How a small helical binder meets the DUF7660 surface

The surface this binder covers is mostly greasy. On the target's helices, F16, L17, L23, M24, F45, L46, I50, W70, F73, F76 and L77 offer aromatic rings and aliphatic side chains, and loop residues W37 and F58 add two more rings. Charge is sparser: D13, R21, R27 and E43 sit among the greasy residues, and the loop around N39, N40 and T41 is polar.

The target is a DUF7660 domain-containing protein from Bacteria. The binder is a 68-residue minibinder whose first two helices face this surface. Both the structures and the rankings here are computed, not measured in a lab, so real binding remains unknown.

Target sequence: MELHDLLDQVNDDQTFLRFARALMANRAATSPNGMDWQNNTIEGFLESAIAWAEDSEFGISQGLQPSNSWQQFAAFLYCGKIYE

Starting binder sequence: MSVKTMVRVLLRVLEELGRVFPLTLDQALEVIEILFAFFRRISGEEEEDESEEEIVERAKEEVRRRFQ

Here is the predicted structure of the unmutated complex.
Amino acid sequence: MELHDLLDQVNDDQTFLRFARALMANRAATSPNGMDWQNNTIEGFLESAIAWAEDSEFGISQGLQPSNSWQQFAAFLYCGKIYE
Amino acid sequence: MSVKTMVRVLLRVLEELGRVFPLTLDQALEVIEILFAFFRRISGEEEEDESEEEIVERAKEEVRRRFQ
């Protein structure tokens, strides 16, 4: 079960919480090589998430529904991991 | 609650905690989960007319209680 699959399923607070816990577990299980996570500091994590939000209009340009704020928030966090 | 408000509250809480001590990314993710539970709880309550400043102060207290 991968993070992007869980992100795709986010549509309420319960599915968001499942995603958020999976993100934390993914970080905790990641080896220190850093290749899987683009950011190793809170400053870098937030910068990446903010850049994605600005570039994609919180995912609207990528097809996220503006009525699904939980999925937008989950995508924001996911992009803190992967966006560069 | 809008995603923009959630993000604004989250960023303010992380900034204020970071002033007290540097947060690792792992600690910040833990704070984010705490704030998610908080956002879920206040979204499920019948809303009082709270300002964003009041929401931020409540969020900070929640994090201090659980993170401590």

The starting design has no reliable predicted placement on the target, so its contacts can't be described. Each candidate below is compared with the parent, meaning the best-ranked design so far.

Q: What happens when the binder takes G18D at the end of helix 1, with F36G and A37E in helix 2?
A: A large predicted gain, and this candidate becomes the parent. The model now settles on a pose. In it, the binder's E37 lies against the target's L17 and forms a salt bridge with R21, a natural pairing of opposite charges that probably helps. G36 only grazes F16, L17 and W70, while D18 sits near the target's E43, a like charge that looks unhelpful. The three edits came together, so their shares can't be separated.

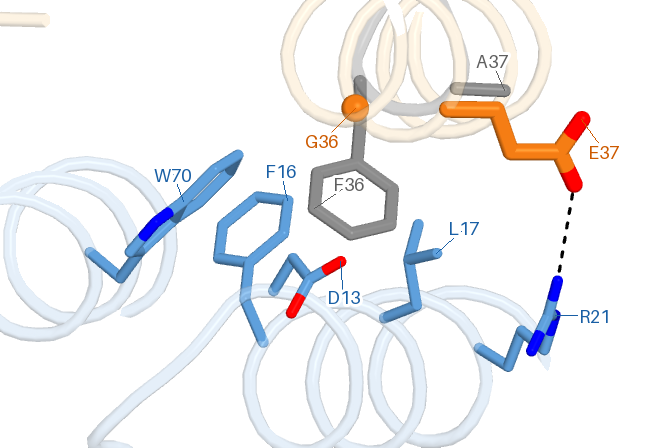
Close-up of F36G and A37E, with the old side chains in gray, the new ones in orange and the target's D13, F16, L17, R21 and W70 in blue. Each close-up shows one of several predicted models, with close polar atoms joined by dashes; some don't hold up in repeat predictions, and the text doesn't count them.

Q: Does V7A, which trims a side chain in the middle of helix 1, change the ranking?
A: It makes practically no difference to predicted binding, and the parent stays. The binder's V7 touches the target's F58, F73 and F76; A7 keeps F58 and F76 but gives up F73. Elsewhere, the binder's I32 picks up the target's F45. A small loss and a small gain may roughly cancel.

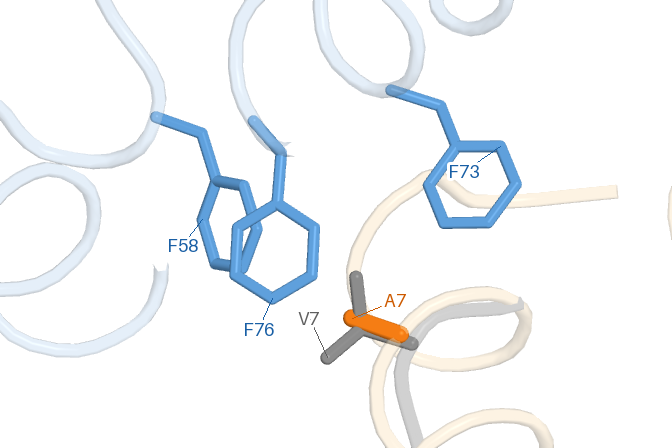
Close-up of V7A beside the target's F58, F73 and F76.

Q: What about S43E, just past the stretch of helix 2 that faces the target?
A: This candidate ranks level with the parent, which is kept. S43 merely brushes the target's W70, whereas E43 lies against that ring and hydrogen-bonds to it. On paper that is a richer contact, yet no predicted gain follows, and the contacts don't say why.

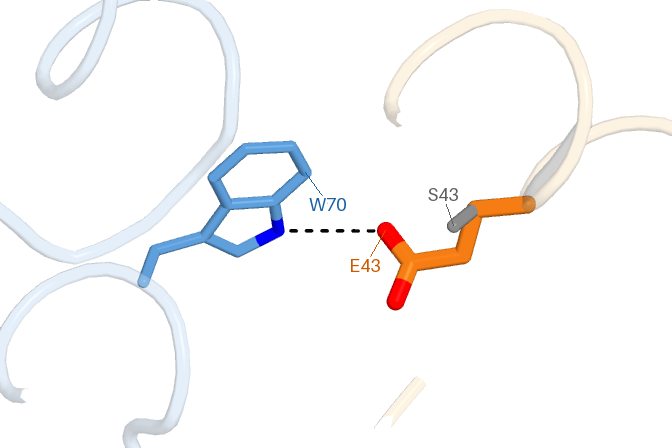
Close-up of S43E beside the target's W70.

Q: What if V7A returns, now paired with F21R in the loop between helices 1 and 2?
A: The pair is predicted to boost binding, and it becomes the parent. V7A alone was neutral, so the improvement appears to depend on F21R, either by itself or in this pairing. Yet neither F21 nor its arginine replacement holds a steady contact with the target. An exposed loop may simply suit a charged residue better than a greasy ring, but the contacts don't show it. Around them, the binder's E30 gains the target's M24 and I32 gains F45, while E33 loses M24.

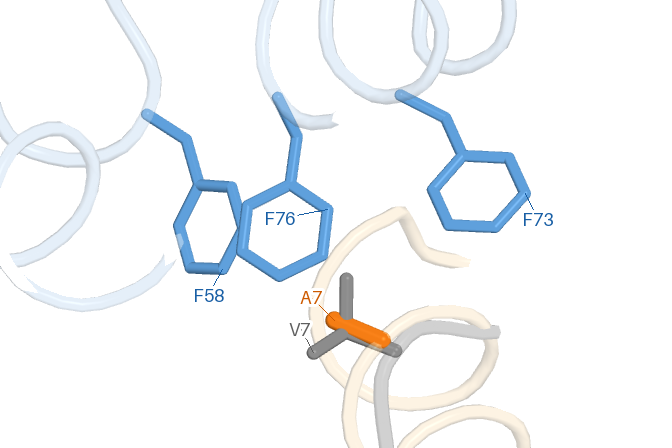
Close-up of V7A, from the candidate that also carries F21R, beside the target's F58, F73 and F76.

Q: Can helix 2 take I32R and R40Y together?
A: This candidate ranks far lower, and the parent stays. In the parent, the binder's I32 rests on the target's F45 and L77, and R40 forms a salt bridge with D13. The edits put a charge where the neighbors are greasy and remove the charge that pairs with D13. Either could plausibly hurt, and the model no longer finds a dependable pose.

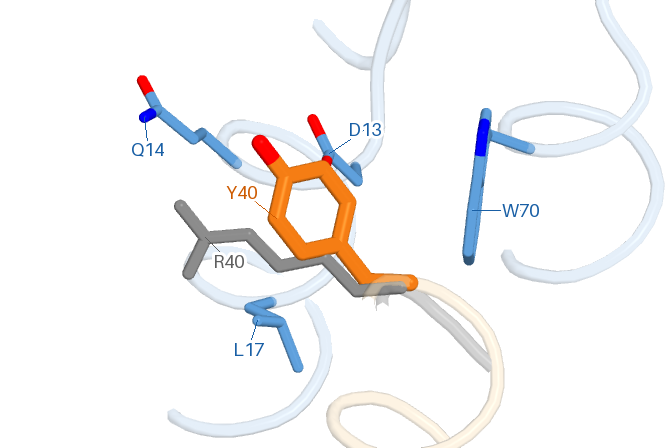
Close-up of R40Y, laid onto the earlier design's pose, beside the target's D13, Q14, L17 and W70.

Q: How do A7M in helix 1 and L23I in the loop before helix 2 fare?
A: The pair is expected to reduce affinity, so the parent is retained. The local contacts hardly change: position 7 still meets the target's F58 and F76, and position 23 still meets I42. What disappears is the binder's I32 contact with F45. The longer methionine may crowd its surroundings, but the contacts don't settle that.

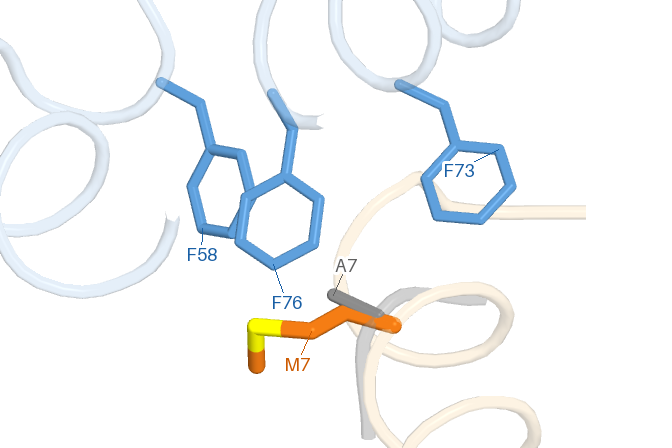
Close-up of A7M beside the target's F58, F73 and F76.

Q: What do L23V in the loop, L25M at the start of helix 2 and F39Y further along it do together?
A: A large predicted loss; the parent is unchanged. The binder's L25 covers the target's R27, W37, N40, T41 and F45. M25 keeps R27 and F45 and adds I42, but loses W37, N40 and T41. V23 hardly reaches I42, while Y39 keeps the W70 and F73 contacts of F39. Contacts of M6 with S69 and L29 with F45 also vanish. The shrunken footprint around position 25 may matter most, though three edits moved at once.

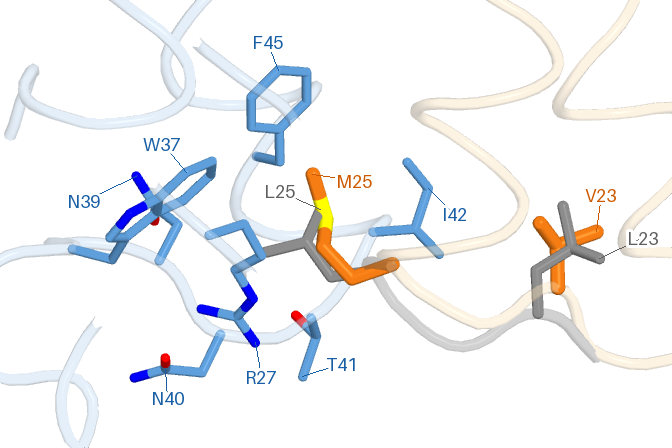
Close-up of L25M and L23V beside the target's R27, W37, N39, N40, T41, I42 and F45.

Q: Near the start of helix 1, what follows from V3S and M6W?
A: Predicted binding drops sharply, and the parent holds its place. The binder's V3 sits on the target's F58, Q72 and F73, and M6 on S69, W70 and F73. Serine is small and polar where valine was greasy, and tryptophan is much bulkier than methionine. Either change might disturb this patch; together they leave no trustworthy pose.

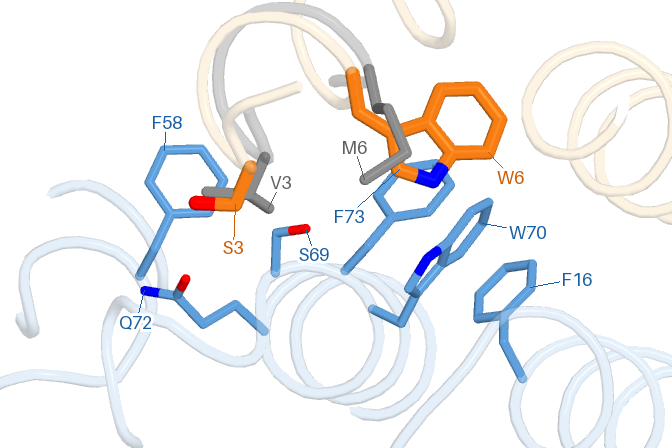
Close-up of V3S and M6W, laid onto the earlier design's pose, beside the target's F16, F58, S69, W70, Q72 and F73.

Q: Is A7R in helix 1 tolerated alongside I32L in helix 2?
A: The candidate ranks far below the parent, which carries on. The binder's A7 nestles against the target's F58 and F76, so a long, charged arginine there is a likely culprit. I32L merely rearranges a greasy side chain that meets F45 and L77, but it can't be cleared, since the placement as a whole becomes unreliable.

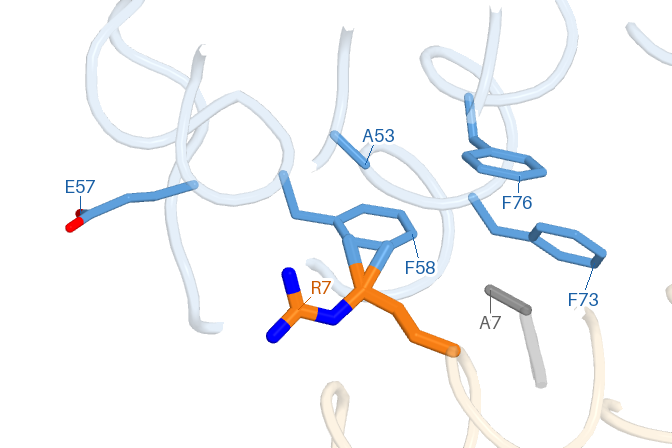
Close-up of A7R beside the target's A53, E57, F58, F73 and F76.

Q: What comes of L10M and L14E in helix 1 plus G36A in helix 2?
A: They are expected to reduce affinity greatly, and the parent stays. M10 keeps the target's F73 and adds F76, and A36 settles on F16. E14, however, keeps I42 but loses L46, which both belonged to the binder's L14. An acid replacing a greasy side chain is the most suspicious of the three changes, though none was tested alone.

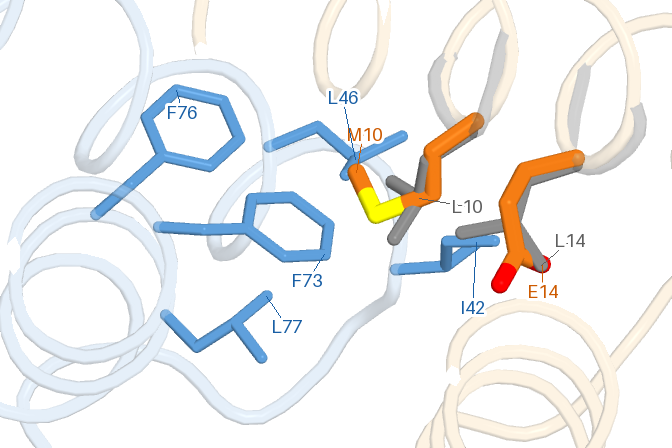
Close-up of L10M and L14E beside the target's I42, L46, F73, F76 and L77.

Q: Do larger greasy side chains help, with L11F in helix 1 and A28L in helix 2?
A: No: the model predicts a steep loss, and the parent remains. Locally the contacts grow. F11 keeps the target's L46 and I50 and adds F76; L28 keeps I42 and adds F45. Meanwhile the binder's M6 loses S69 and L25 loses T41. The added bulk may shift the helices, but the contacts alone don't account for so large a drop.

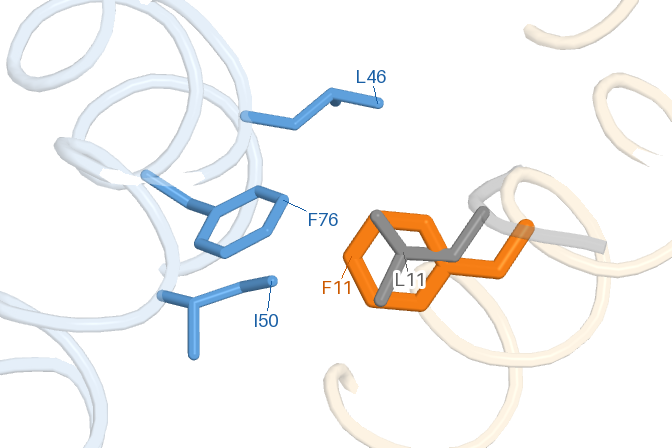
Close-up of L11F beside the target's L46, I50 and F76.

Q: What about two neighboring phenylalanines, L10F and L11F, in helix 1, with E33D in helix 2?
A: This trio is predicted to diminish binding severely, so the parent is kept. F10 spreads from the target's F73 to L46 and L77 as well, F11 retains L46 and I50, and D33 preserves the salt bridge to R21. The losses lie elsewhere: the binder's L14 lets go of I42, and L29 lets go of L23 and M24. Extra bulk in helix 1 could be displacing them, but no single edit can be blamed.

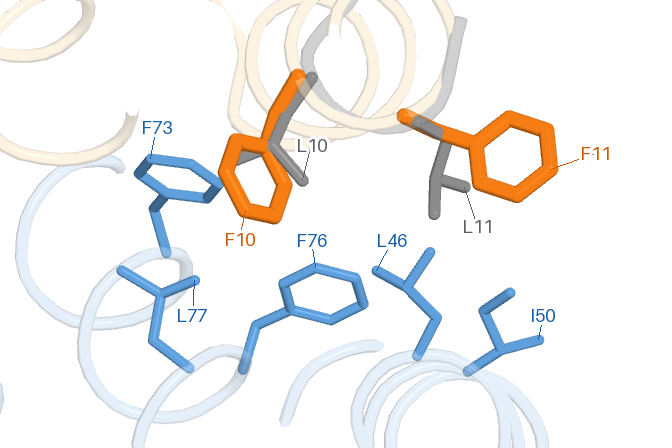
Close-up of L10F and L11F beside the target's L46, I50, F73, F76 and L77.

Q: How does the binder respond to L11Y in helix 1 with L25M and F39V in helix 2?
A: It ranks far lower, and the parent survives. The binder's L11 meets the target's L46 and I50, L25 covers R27, W37, N40, T41 and F45, and F39 lies on W70 and F73. Tyrosine brings a polar group to a greasy spot, and valine gives up an aromatic ring. Either may contribute, as may L25M; the model finds no firm pose for the set.

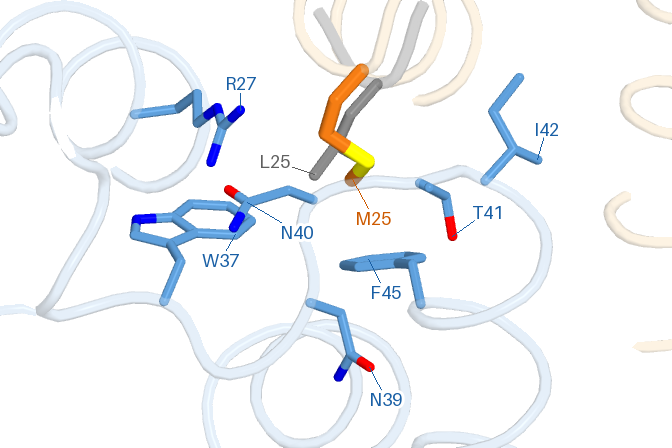
Close-up of L25M beside the target's R27, W37, N39, N40, T41, I42 and F45.

Q: What does E33N, a single edit in the middle of helix 2, do?
A: It brings a predicted gain and becomes the parent. The binder's E33 forms a salt bridge with the target's R21. N33 gives that up, but its side chain hydrogen-bonds to the backbone of A20 and R21 and also touches M24. Since asparagine is polar but uncharged, it may suit the backbone better here than a full charge suits R21.

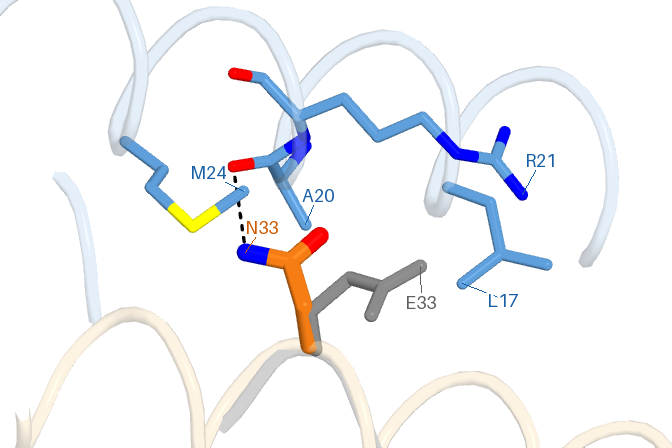
Close-up of E33N beside the target's L17, A20, R21 and M24.

Q: Can the leucine at position 29, in helix 2, become an aromatic ring through L29F?
A: The model expects much weaker binding, and the parent stands. The binder's L29 touches the target's L23, M24, R27, W37 and F45, neighbors on many sides. Phenylalanine is just as greasy but larger, so size is the likelier problem. With this one edit, the pose is no longer dependable.

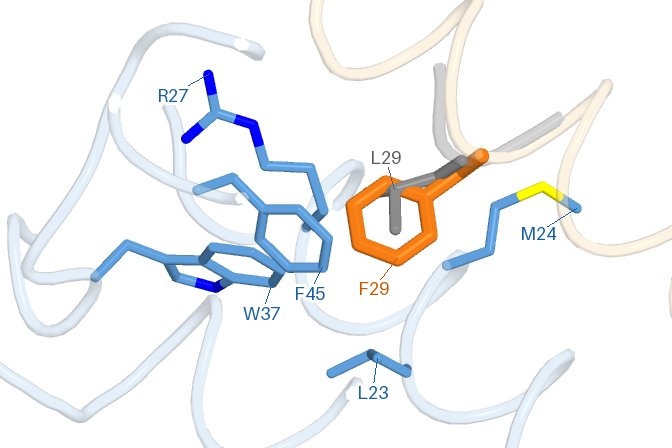
Close-up of L29F beside the target's L23, M24, R27, W37 and F45.

Q: Are three conservative swaps, V3I in helix 1 with A28I and E37D in helix 2, harmless?
A: Not by this prediction, which shows a large loss; the parent stays. The binder's V3 rests on the target's F58, Q72 and F73, A28 on I42, and E37 on L17 while pairing with R21. Two side chains grow and the acid gets shorter, which might weaken its reach to R21. Which edit does the damage is unclear.

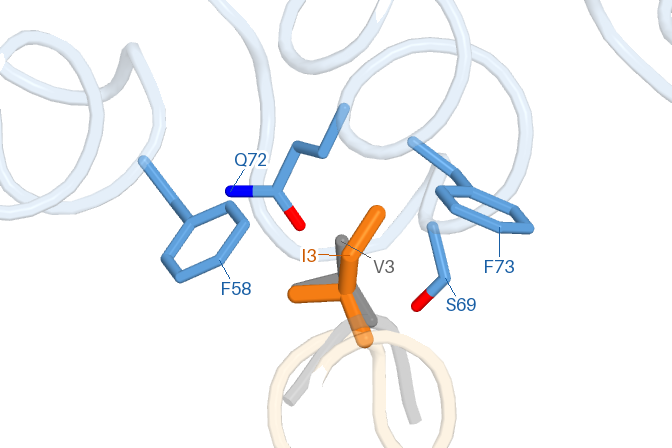
Close-up of V3I beside the target's F58, S69, Q72 and F73.

Q: What about M6L and D18V in helix 1 with L29S in helix 2?
A: The candidate falls far below the parent, which is retained. D18V removes a like charge near the target's E43, yet that brings no visible rescue. L29S swaps a broad greasy contact for a small polar side chain, a plausible cause of trouble. M6L also alters a residue that meets S69, W70 and F73, so the blame remains shared.

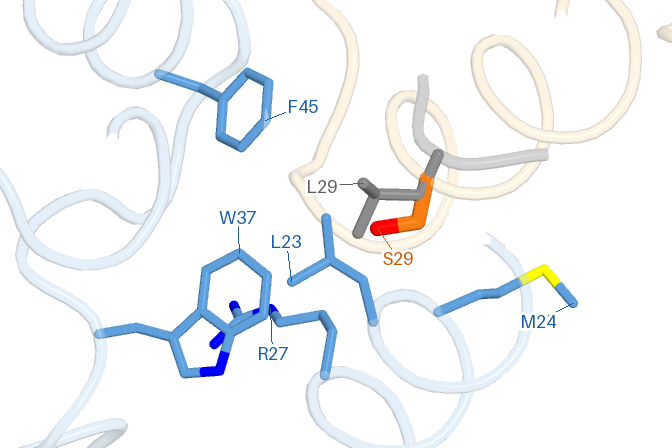
Close-up of L29S beside the target's L23, M24, R27, W37 and F45.

Q: Does L25F, a lone edit at the start of helix 2, improve the cover over the target's loop?
A: It is predicted to diminish binding strongly, and the parent is unchanged. The binder's L25 already touches the target's R27, W37, N40, T41 and F45. A larger aromatic side chain probably doesn't fit among them, and the model loses its confident placement.

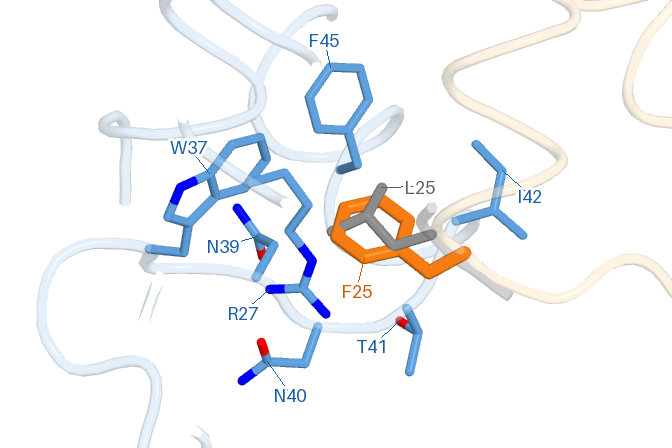
Close-up of L25F beside the target's R27, W37, N39, N40, T41, I42 and F45.

The overall best is therefore the parent that gained E33N. It differs from the starting design by V7A, G18D, F21R, E33N, F36G and A37E, and it ranks far higher, with a confident predicted interface.

Best binder sequence: MSVKTMARVLLRVLEELDRVRPLTLDQALEVINILGEFFRRISGEEEEDESEEEIVERAKEEVRRRFQ

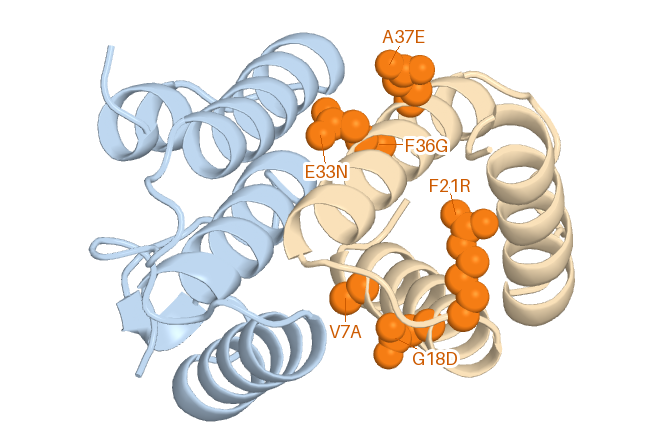
The whole complex, with the target in pale blue, the binder in pale orange and the side chains that differ from the start as orange spheres.

What does this target want from a binder? The predictions favor two helices lined with well-fitted greasy side chains. The clearest positions are 25 and 29, where leucine is preferred: phenylalanine alone caused a large predicted loss at each. Methionine at 25 and serine at 29 also appeared only in poorly ranked candidates, though always with other edits.

In helix 1, the predictions favor keeping V3, M6, L10, L11 and L14 against the target's greasy patch. Every candidate that changed them ranked far lower, but always in combination, so the evidence for each is softer. Position 7 seems to want something small: valine and alanine rank alike, while methionine and arginine appeared in losing pairs. In helix 2, I32 and F39 look worth keeping on the same uncertain terms.

Polar contacts help when they match their partner. Asparagine at 33, reaching the backbone of the target's A20 and R21, is the best-supported choice, since it was tested alone. E37 facing the target's R21 and R40 facing D13 make sensible charge pairs, but neither was isolated. Arginine at 21 is favored too, for reasons the contacts don't reveal.

What the predictions advise against is added bulk where leucine already fits, and charge or polarity pushed into greasy contacts. They also caution against counting contacts: S43E gained a hydrogen bond without ranking higher, and L11F with A28L gained local contacts while ranking far lower.